Scientist: The binder covers a helix of the target and the neighbouring loop and strand. The target is a bacterial SDR family NAD(P)-dependent oxidoreductase, and the binder is a nanobody.

Target sequence: MRFEGKLALVTGGRSGIGKAVADRLRDEGARVFTAQRGDDLDHESISADLADPDAPAQVVSRVIEAGGRLDVLVNNAGVCGRPASRR

Starting nanobody: QVQLVESGGGLVQAGGSLRLSCAASESIFSSNLIGWFRQAPGPEREFVATISTGGGSTYYRNSVKGRFTISRDNAKNTVYLQMNNMKPEDTAVYYCAAINLDGVLTLNPLQYWGQGTQVTVSS

Here is the predicted structure of the unmutated complex.
């Protein structure tokens, strides 16, 4: 499988385009986490308020702690952790 | 080319303290989540802690919470790991890494690693 042994995170992966991406990555052999408010019964999930500009860093760190790696990051739900705007 | 360099490792007795430093290139330091990982004998590196580029967001593995503190000095492009109340199980090679969060799709976000610094905790 194309992503066998890989670990992916899809933000906003519970529904819509994010779910399609998460499902395809899993079908290709990846271990997939999704991150959004609320649970995702189809994937391993992290509950996070993605409107919070610090959430991407927290979610990515939690995924790396849980899975030991991160090979694919899909930022479907919006803001990546752009750093320089907060001092 | 070398983009991350760890230093400050050494031998410490259980209960002691060490501070590790990760000097980064300006480009890596300014645009990435920076983290510490460690590897005892075994196949995979273990997550320890991360700090966001702005310094406002930190995250720690459970086993080091309250003992380790990650921080940054923007004038020196350096991230620190202060390790207190150290235990023999903290013995490992410690690596600094940069994690790229930019863009809609990032392949291999854990692309940049330092060479590592040995930490040994004697009992």
């Amino acid at each position: 499988m194309r992503f066998e042994g890989k670990l992916a995170l899809v933000t906003g992966g519970r529904s819509g385009i994010g779910k399609a991406v998460a499902d395809r990555l899993r079908d290709e052999g990846a271990r997939v986490f999704t991150a959004q408010r609320g649970d995702d019964l189809d994937h391993e999930s992290i509950s996070a308020d993605l409107a919070d500009p610090d959430a991407p860093a927290q979610v990515v760190s939690r995924v790396i702690e849980a899975g030991g790696r991160l090979d694919v990051l899909v930022n479907n739900a919006g803001v990546c952790g752009r750093p320089a705007s907060r001092r | 080319q070398v983009q991350l360099v760890e230093s400050g490792g050494g031998l410490v007795q259980a209960g002691g303290s060490l501070r590790l430093s990760c000097a980064a290139s300006e480009s890596i330091f300014s645009s990435n989540l920076i983290g510490w990982f460690r590897q005892a004998p075994g196949p995979e590196r273990e997550f320890v802690a991360t700090i966001s580029t702005g310094g406002g967001s930190t995250y720690y593995r459970n086993s080091v919470k309250g003992r380790f503190t990650i921080s940054r000095d923007n004038a020196k492009n350096t991230v620190y790991l202060q390790m207190n109340n150290m235990k023999p199980e903290d013995t490992a090679v410690y690596y600094c890494a940069a994690i790229n969060l930019d863009g809609v799709l990032t392949l291999n976000p854990l692309q940049y690693w330092g060479q590592g610094t040995q930490v040994t905790v004697s009992s």

How do they meet?

Colleague: All the structures and binding changes here come from computation, not measurement. Numbering runs sequentially along each chain, with no antibody scheme. The target's helix, around D54 to E65, faces mainly the nanobody's CDR2 and its framework F37 and F47. CDR3 runs along target D71 to N75, hydrogen-bonding through its backbone. Each trial mutates the nanobody and is compared with the template, the best design so far.

Scientist: What do I99R and L105D do in CDR3?

Colleague: They are predicted to impair binding severely, and no reliable complex emerges. I99 rests against target I64, while L105 only grazes V72 to V74. Charges are probably costly beside these hydrophobic residues, though the mutations are not separated.

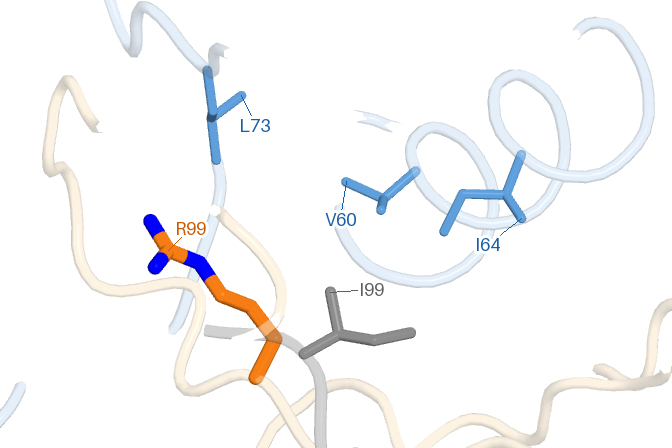
I99R near target V60, I64 and L73, with the old side chain gray, the new one orange and target residues blue. Each close-up shows one of several predicted models, with close polar atoms joined by dashes; only those that persist from model to model count as bonds in the text.

Scientist: And T50I, G54P, I99V and L107I?

Colleague: That variant is far inferior by the score and cannot be placed with confidence. In the template, T50 hydrogen-bonds to target S61, I99 meets I64, L107 meets V72, and G54 has no steady partner. Isoleucine lacks threonine's hydroxyl and proline restricts the backbone, but the cause remains open.

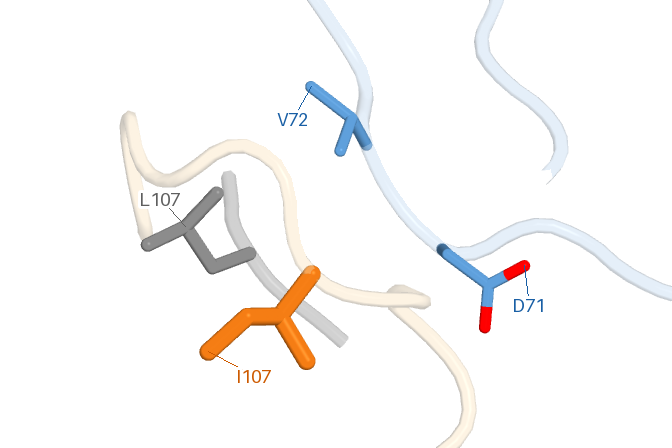
L107I by target D71 and V72, with the variant laid onto the earlier pose.

Scientist: What about G55R in CDR2?

Colleague: It is predicted to improve binding. The glycine has no lasting contact, whereas arginine lies against target P53 and forms a salt bridge with D54. A long, positive side chain seems to suit this acidic end of the helix. This becomes the template.

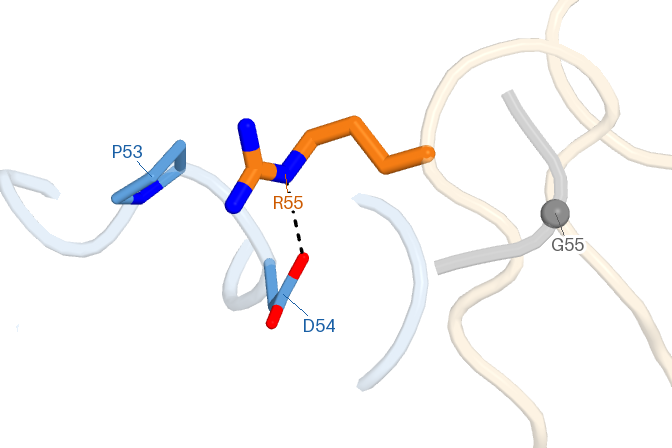
G55R by target P53 and D54, with the old binder laid onto the new pose.

Scientist: How does T106W fare?

Colleague: It is inferior by the score. Tryptophan keeps threonine's backbone bond to target L73 and adds side-chain contact there, but nanobody F47 loses target S61. The large ring may disturb the fit elsewhere.

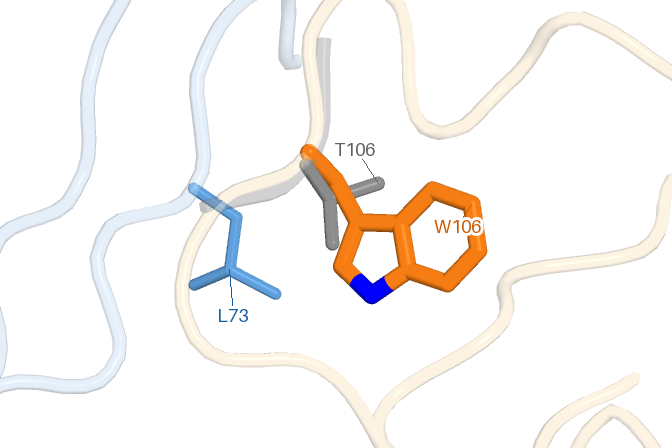
T106W beside target L73.

Scientist: Suppose the trial is L101I with L110I.

Colleague: The pair is superior by the score and carries forward. I101 retains leucine's contacts with target A57 and V60 and its backbone bond to N75, while also reaching P56 and L73. Position 110 stays on I64. Isoleucine may fit better between helix and strand, although neither mutation is tested alone.

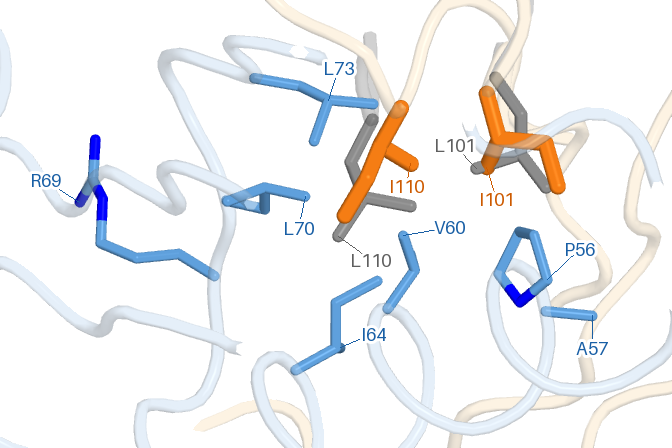
L101I and L110I among target P56, A57, V60, I64, L70 and L73.

Scientist: What happens with L33T, S52R, D102E and I110W?

Colleague: They are predicted to impair binding greatly, leaving no trustworthy pose. L33 covers target A57 and V60, and I110 covers I64, while S52 and D102 only brush the target. Threonine may offer too little hydrophobic surface, or tryptophan too much bulk.

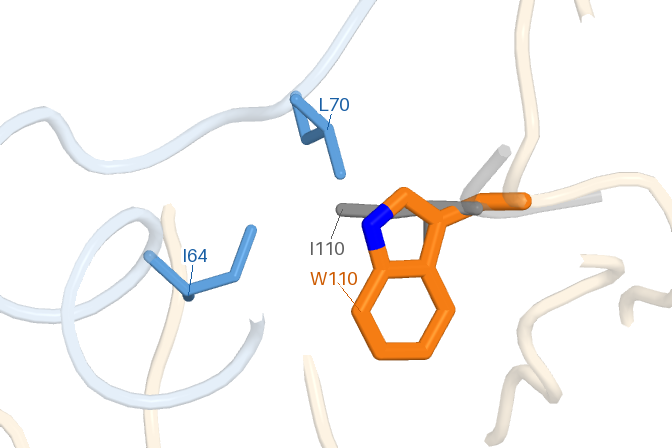
I110W near target I64 and L70.

Scientist: And N108V alone?

Colleague: By the score, it is inferior. Both asparagine and valine make the backbone bond to target D71, so the contacts don't explain the difference.

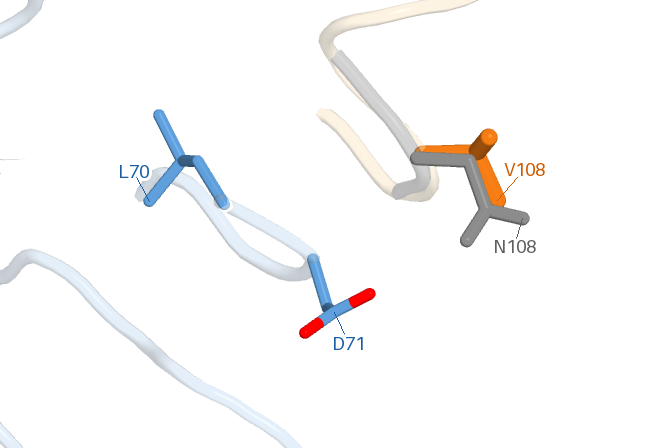
N108V beside target L70 and D71.

Scientist: What comes of S31F, V104Y, T106V and L107R?

Colleague: Together they are predicted to improve binding, and all enter the template. Y104 keeps valine's backbone bond to target N75 and spreads over V74, N75, N76 and V79. V106 preserves the backbone bond to L73 and adds packing against it. Position 31 stays clear of the target.

Scientist: Is anything given up?

Colleague: R107 loses leucine's contact with target V72 and sits near the like-charged R2. Nanobody S57 loses its hydrogen bond to Q58, I99 leaves I64, and I101 leaves A57. The new packing plausibly outweighs this, but no single mutation can take credit.

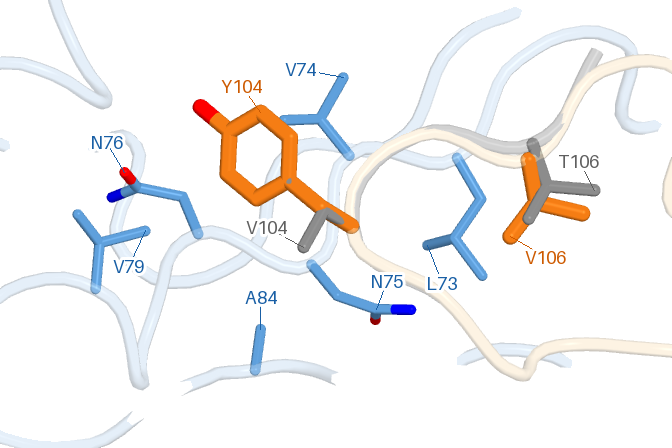
V104Y and T106V along target L73, V74, N75, N76 and V79.

Scientist: How about R55I and G103P?

Colleague: The result is far inferior by the score. In this template R55 touches target P53 without the earlier salt bridge, and isoleucine meets D54 instead. P103 retains glycine's backbone bond to N75, but nanobody Y104 loses N76. A nonpolar group beside an acid, or a stiffened loop, could be responsible.

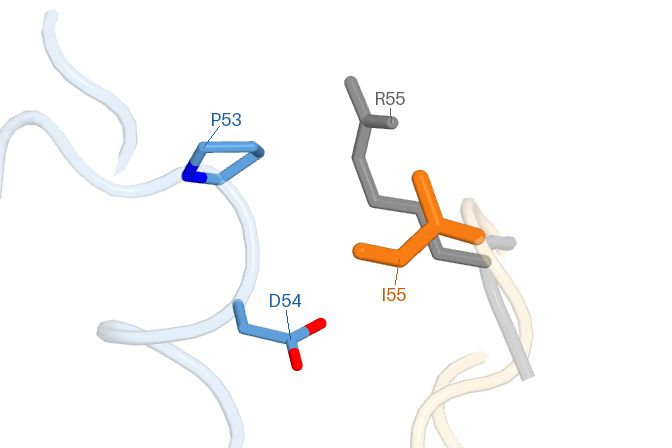
R55I near target P53 and D54.

Scientist: What do Y59W and Y104D give?

Colleague: They are predicted to impair binding. Tryptophan keeps tyrosine's hydrogen bond to target E65 and its contacts with S61 and R62, but loses packing against Q58 and E65. D104 keeps only the backbone bond to N75. Both mutations reduce surface coverage, which may explain the result.

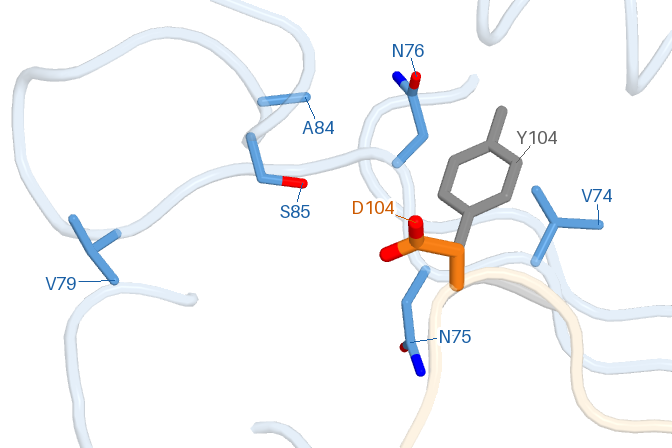
Y104D by target V74, N75, N76 and V79.

Scientist: Take I101T, G103K, R107A and P109H.

Colleague: The score rates that much inferior, and the pose moves. T101 holds target L73 and N75 but gives up P56 and V60. K103 loses the backbone bond to N75, and H109 abandons proline's contacts with L70 and D71. A107 removes the charge near R2 and hardly reaches D71. Nanobody T58 and Y59 also lose their hydrogen bonds to the helix, so the disruption is widespread.

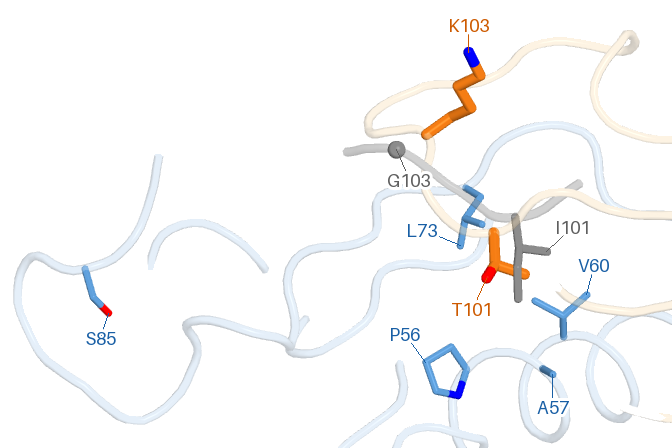
I101T and G103K near target P56, A57, V60 and L73.

Scientist: And R55Y with P109I?

Colleague: They are predicted to impair binding sharply. Tyrosine touches target D54 as well as P53 but carries no positive charge. I109 keeps L70 and trades D71 for L73. Nanobody S52 and S57 gain hydrogen bonds to the helix, while F47 loses S61 and Y59 loses Q58. The new bonds apparently do not compensate.

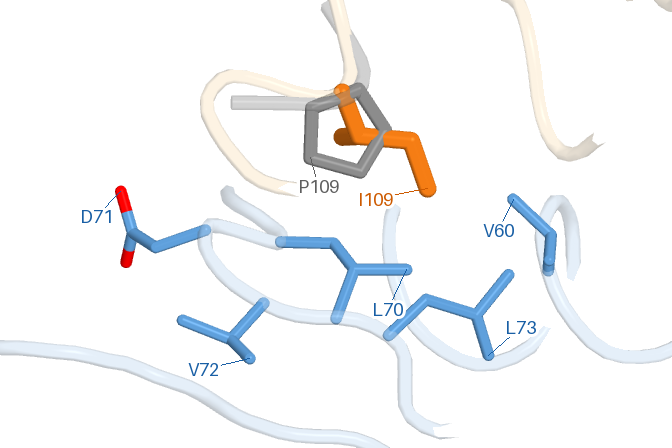
P109I among target V60, L70, D71, V72 and L73.

Scientist: What does P109L do by itself?

Colleague: It is far inferior by the score. Leucine adds target V72 and L73 to proline's L70 and D71, yet nanobody N108 loses its backbone bond to D71, Y104 loses N76, and F47 loses S61. I infer that proline's ring shapes CDR3 for pairing with the strand, which extra packing cannot replace.

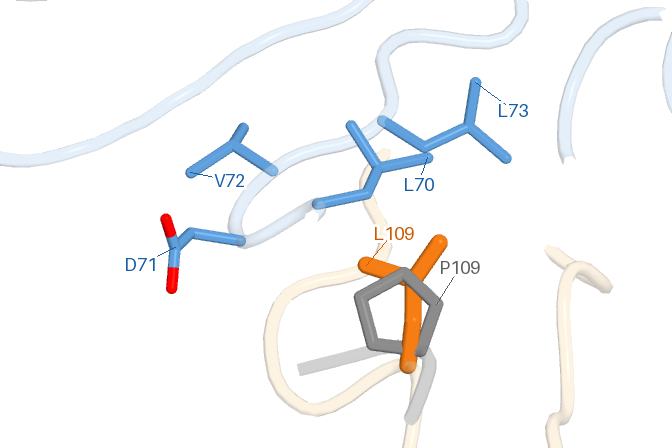
P109L against target L70, D71, V72 and L73.

Scientist: What about Y104P, V106T, P109N and I110A?

Colleague: The set is predicted to impair binding heavily, with no dependable docked structure. It replaces side chains that cover target V74 to N76, V79, L73, L70, D71 and I64. Proline at 104 also lacks an amide hydrogen for strand pairing. Any of these changes could matter.

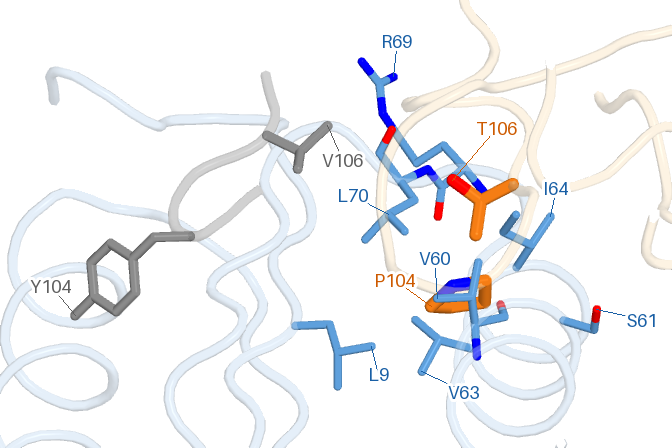
Y104P and V106T, laid onto the earlier pose, with target V60, S61, V63, I64 and L70 drawn.

Scientist: How do L33F, I101V, D102H and L105M compare?

Colleague: They are inferior by the score. F33 covers target A57 and V60 as leucine does. V101 keeps L73 and the bond to N75 but exchanges P56 and V60 for C80. H102 skims G81 to P83 instead of N75, and M105 settles on V74. Nanobody V106 and I110 lose their packing on L73 and I64, suggesting a looser hydrophobic centre.

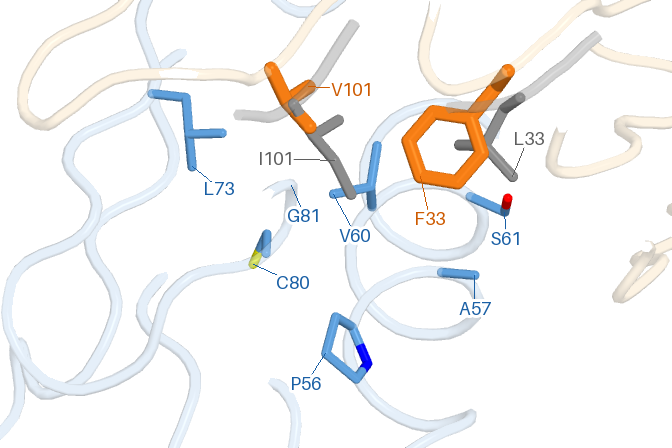
I101V and L33F near target P56, A57, V60, L73 and C80.

Scientist: And R55Y, Y59F, I101V and I110M?

Colleague: That combination is predicted to impair binding substantially. Y55 again adds target D54 to P53. F59, lacking the hydroxyl, loses the hydrogen bond to E65 and packing on Q58 and E65. V101 swaps P56 for C80, while M110 extends from I64 to R69 and L70. The lost polar groups may contribute, but nothing isolates them.

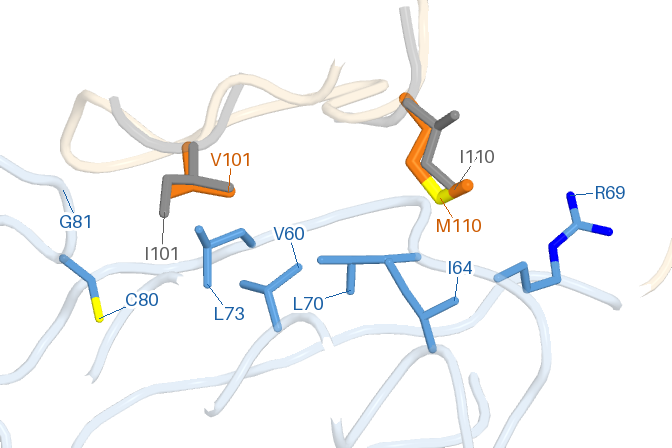
I101V and I110M among target V60, I64, R69, L70, L73 and C80.

Scientist: What does T58L change?

Colleague: It is about level by the score, so the template stays. The bond from position 58 to target Q58 uses the backbone and survives, which probably explains the tolerance. Nanobody S57 also regains its hydrogen bond to Q58.

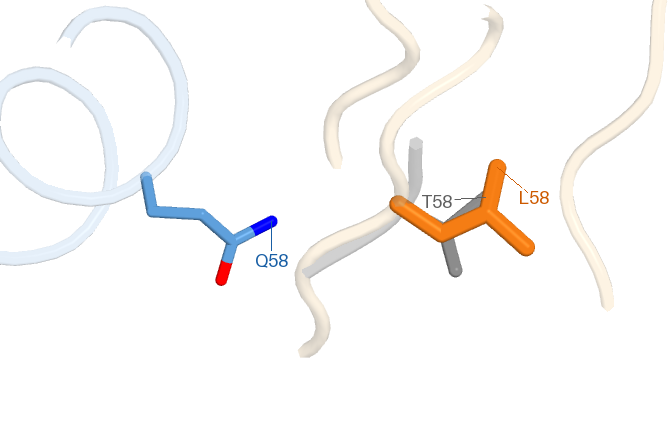
T58L beside target Q58.

Scientist: What about S57T, Y59R, Y104T and V106W?

Colleague: The variant is greatly inferior by the score, and the pose shifts. T57 loses target D54. R59 forms a salt bridge with E65 and a hydrogen bond to S61, but lies near the positive R62. T104 gives up tyrosine's broad contact and merely grazes N75, while W106 trades L73, backbone bond included, for V72. Weakened strand pairing may outweigh the new salt bridge.

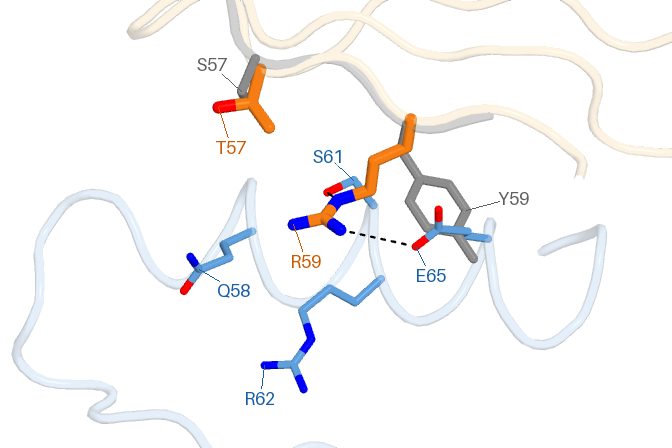
Y59R and S57T by target Q58, S61, R62 and E65, with the old binder laid onto the new pose.

Scientist: Which design is best overall?

Colleague: The template carrying S31F, G55R, L101I, V104Y, T106V, L107R and L110I. It is far superior to the start by the score, with a confidently modelled interface.

Its sequence: QVQLVESGGGLVQAGGSLRLSCAASESIFSFNLIGWFRQAPGPEREFVATISTGRGSTYYRNSVKGRFTISRDNAKNTVYLQMNNMKPEDTAVYYCAAINIDGYLVRNPIQYWGQGTQVTVSS

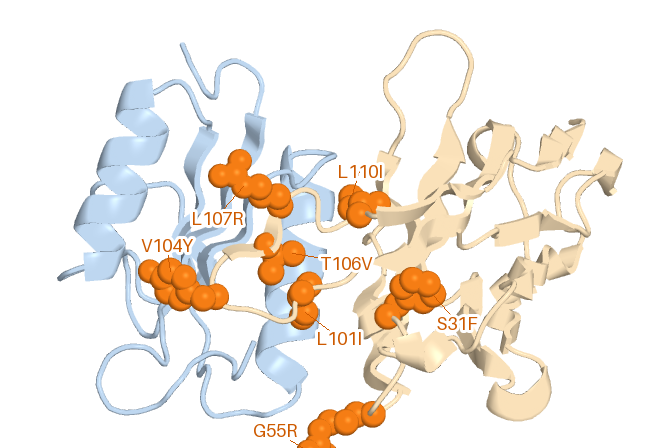
The whole final complex, target pale blue and binder pale orange, with side chains that differ from the start as orange spheres.

Scientist: So what does this target want from a binder?

Colleague: The predictions favor a CDR3 whose backbone bonds to target D71, L73 and N75, with proline at 109 and asparagine rather than valine at 108. They favor hydrophobic cover for A57, V60, I64 and L73, supplied by nanobody L33, F37, F47, I101, V106 and I110. Tyrosine at 104 covers the end of the strand, although its benefit appears only alongside other mutations.

Along the helix, they favor arginine at 55 near target P53 and D54, and retain T50 and Y59, which hydrogen-bond to S61 and E65. Position 58 tolerates leucine. The clearest things to avoid are replacing P109 and putting tryptophan at 106. Combined mutations also caution against new charges at 99 or 105 and small side chains at 104. Added contacts seem to help only when the existing fit to helix and strand largely survives.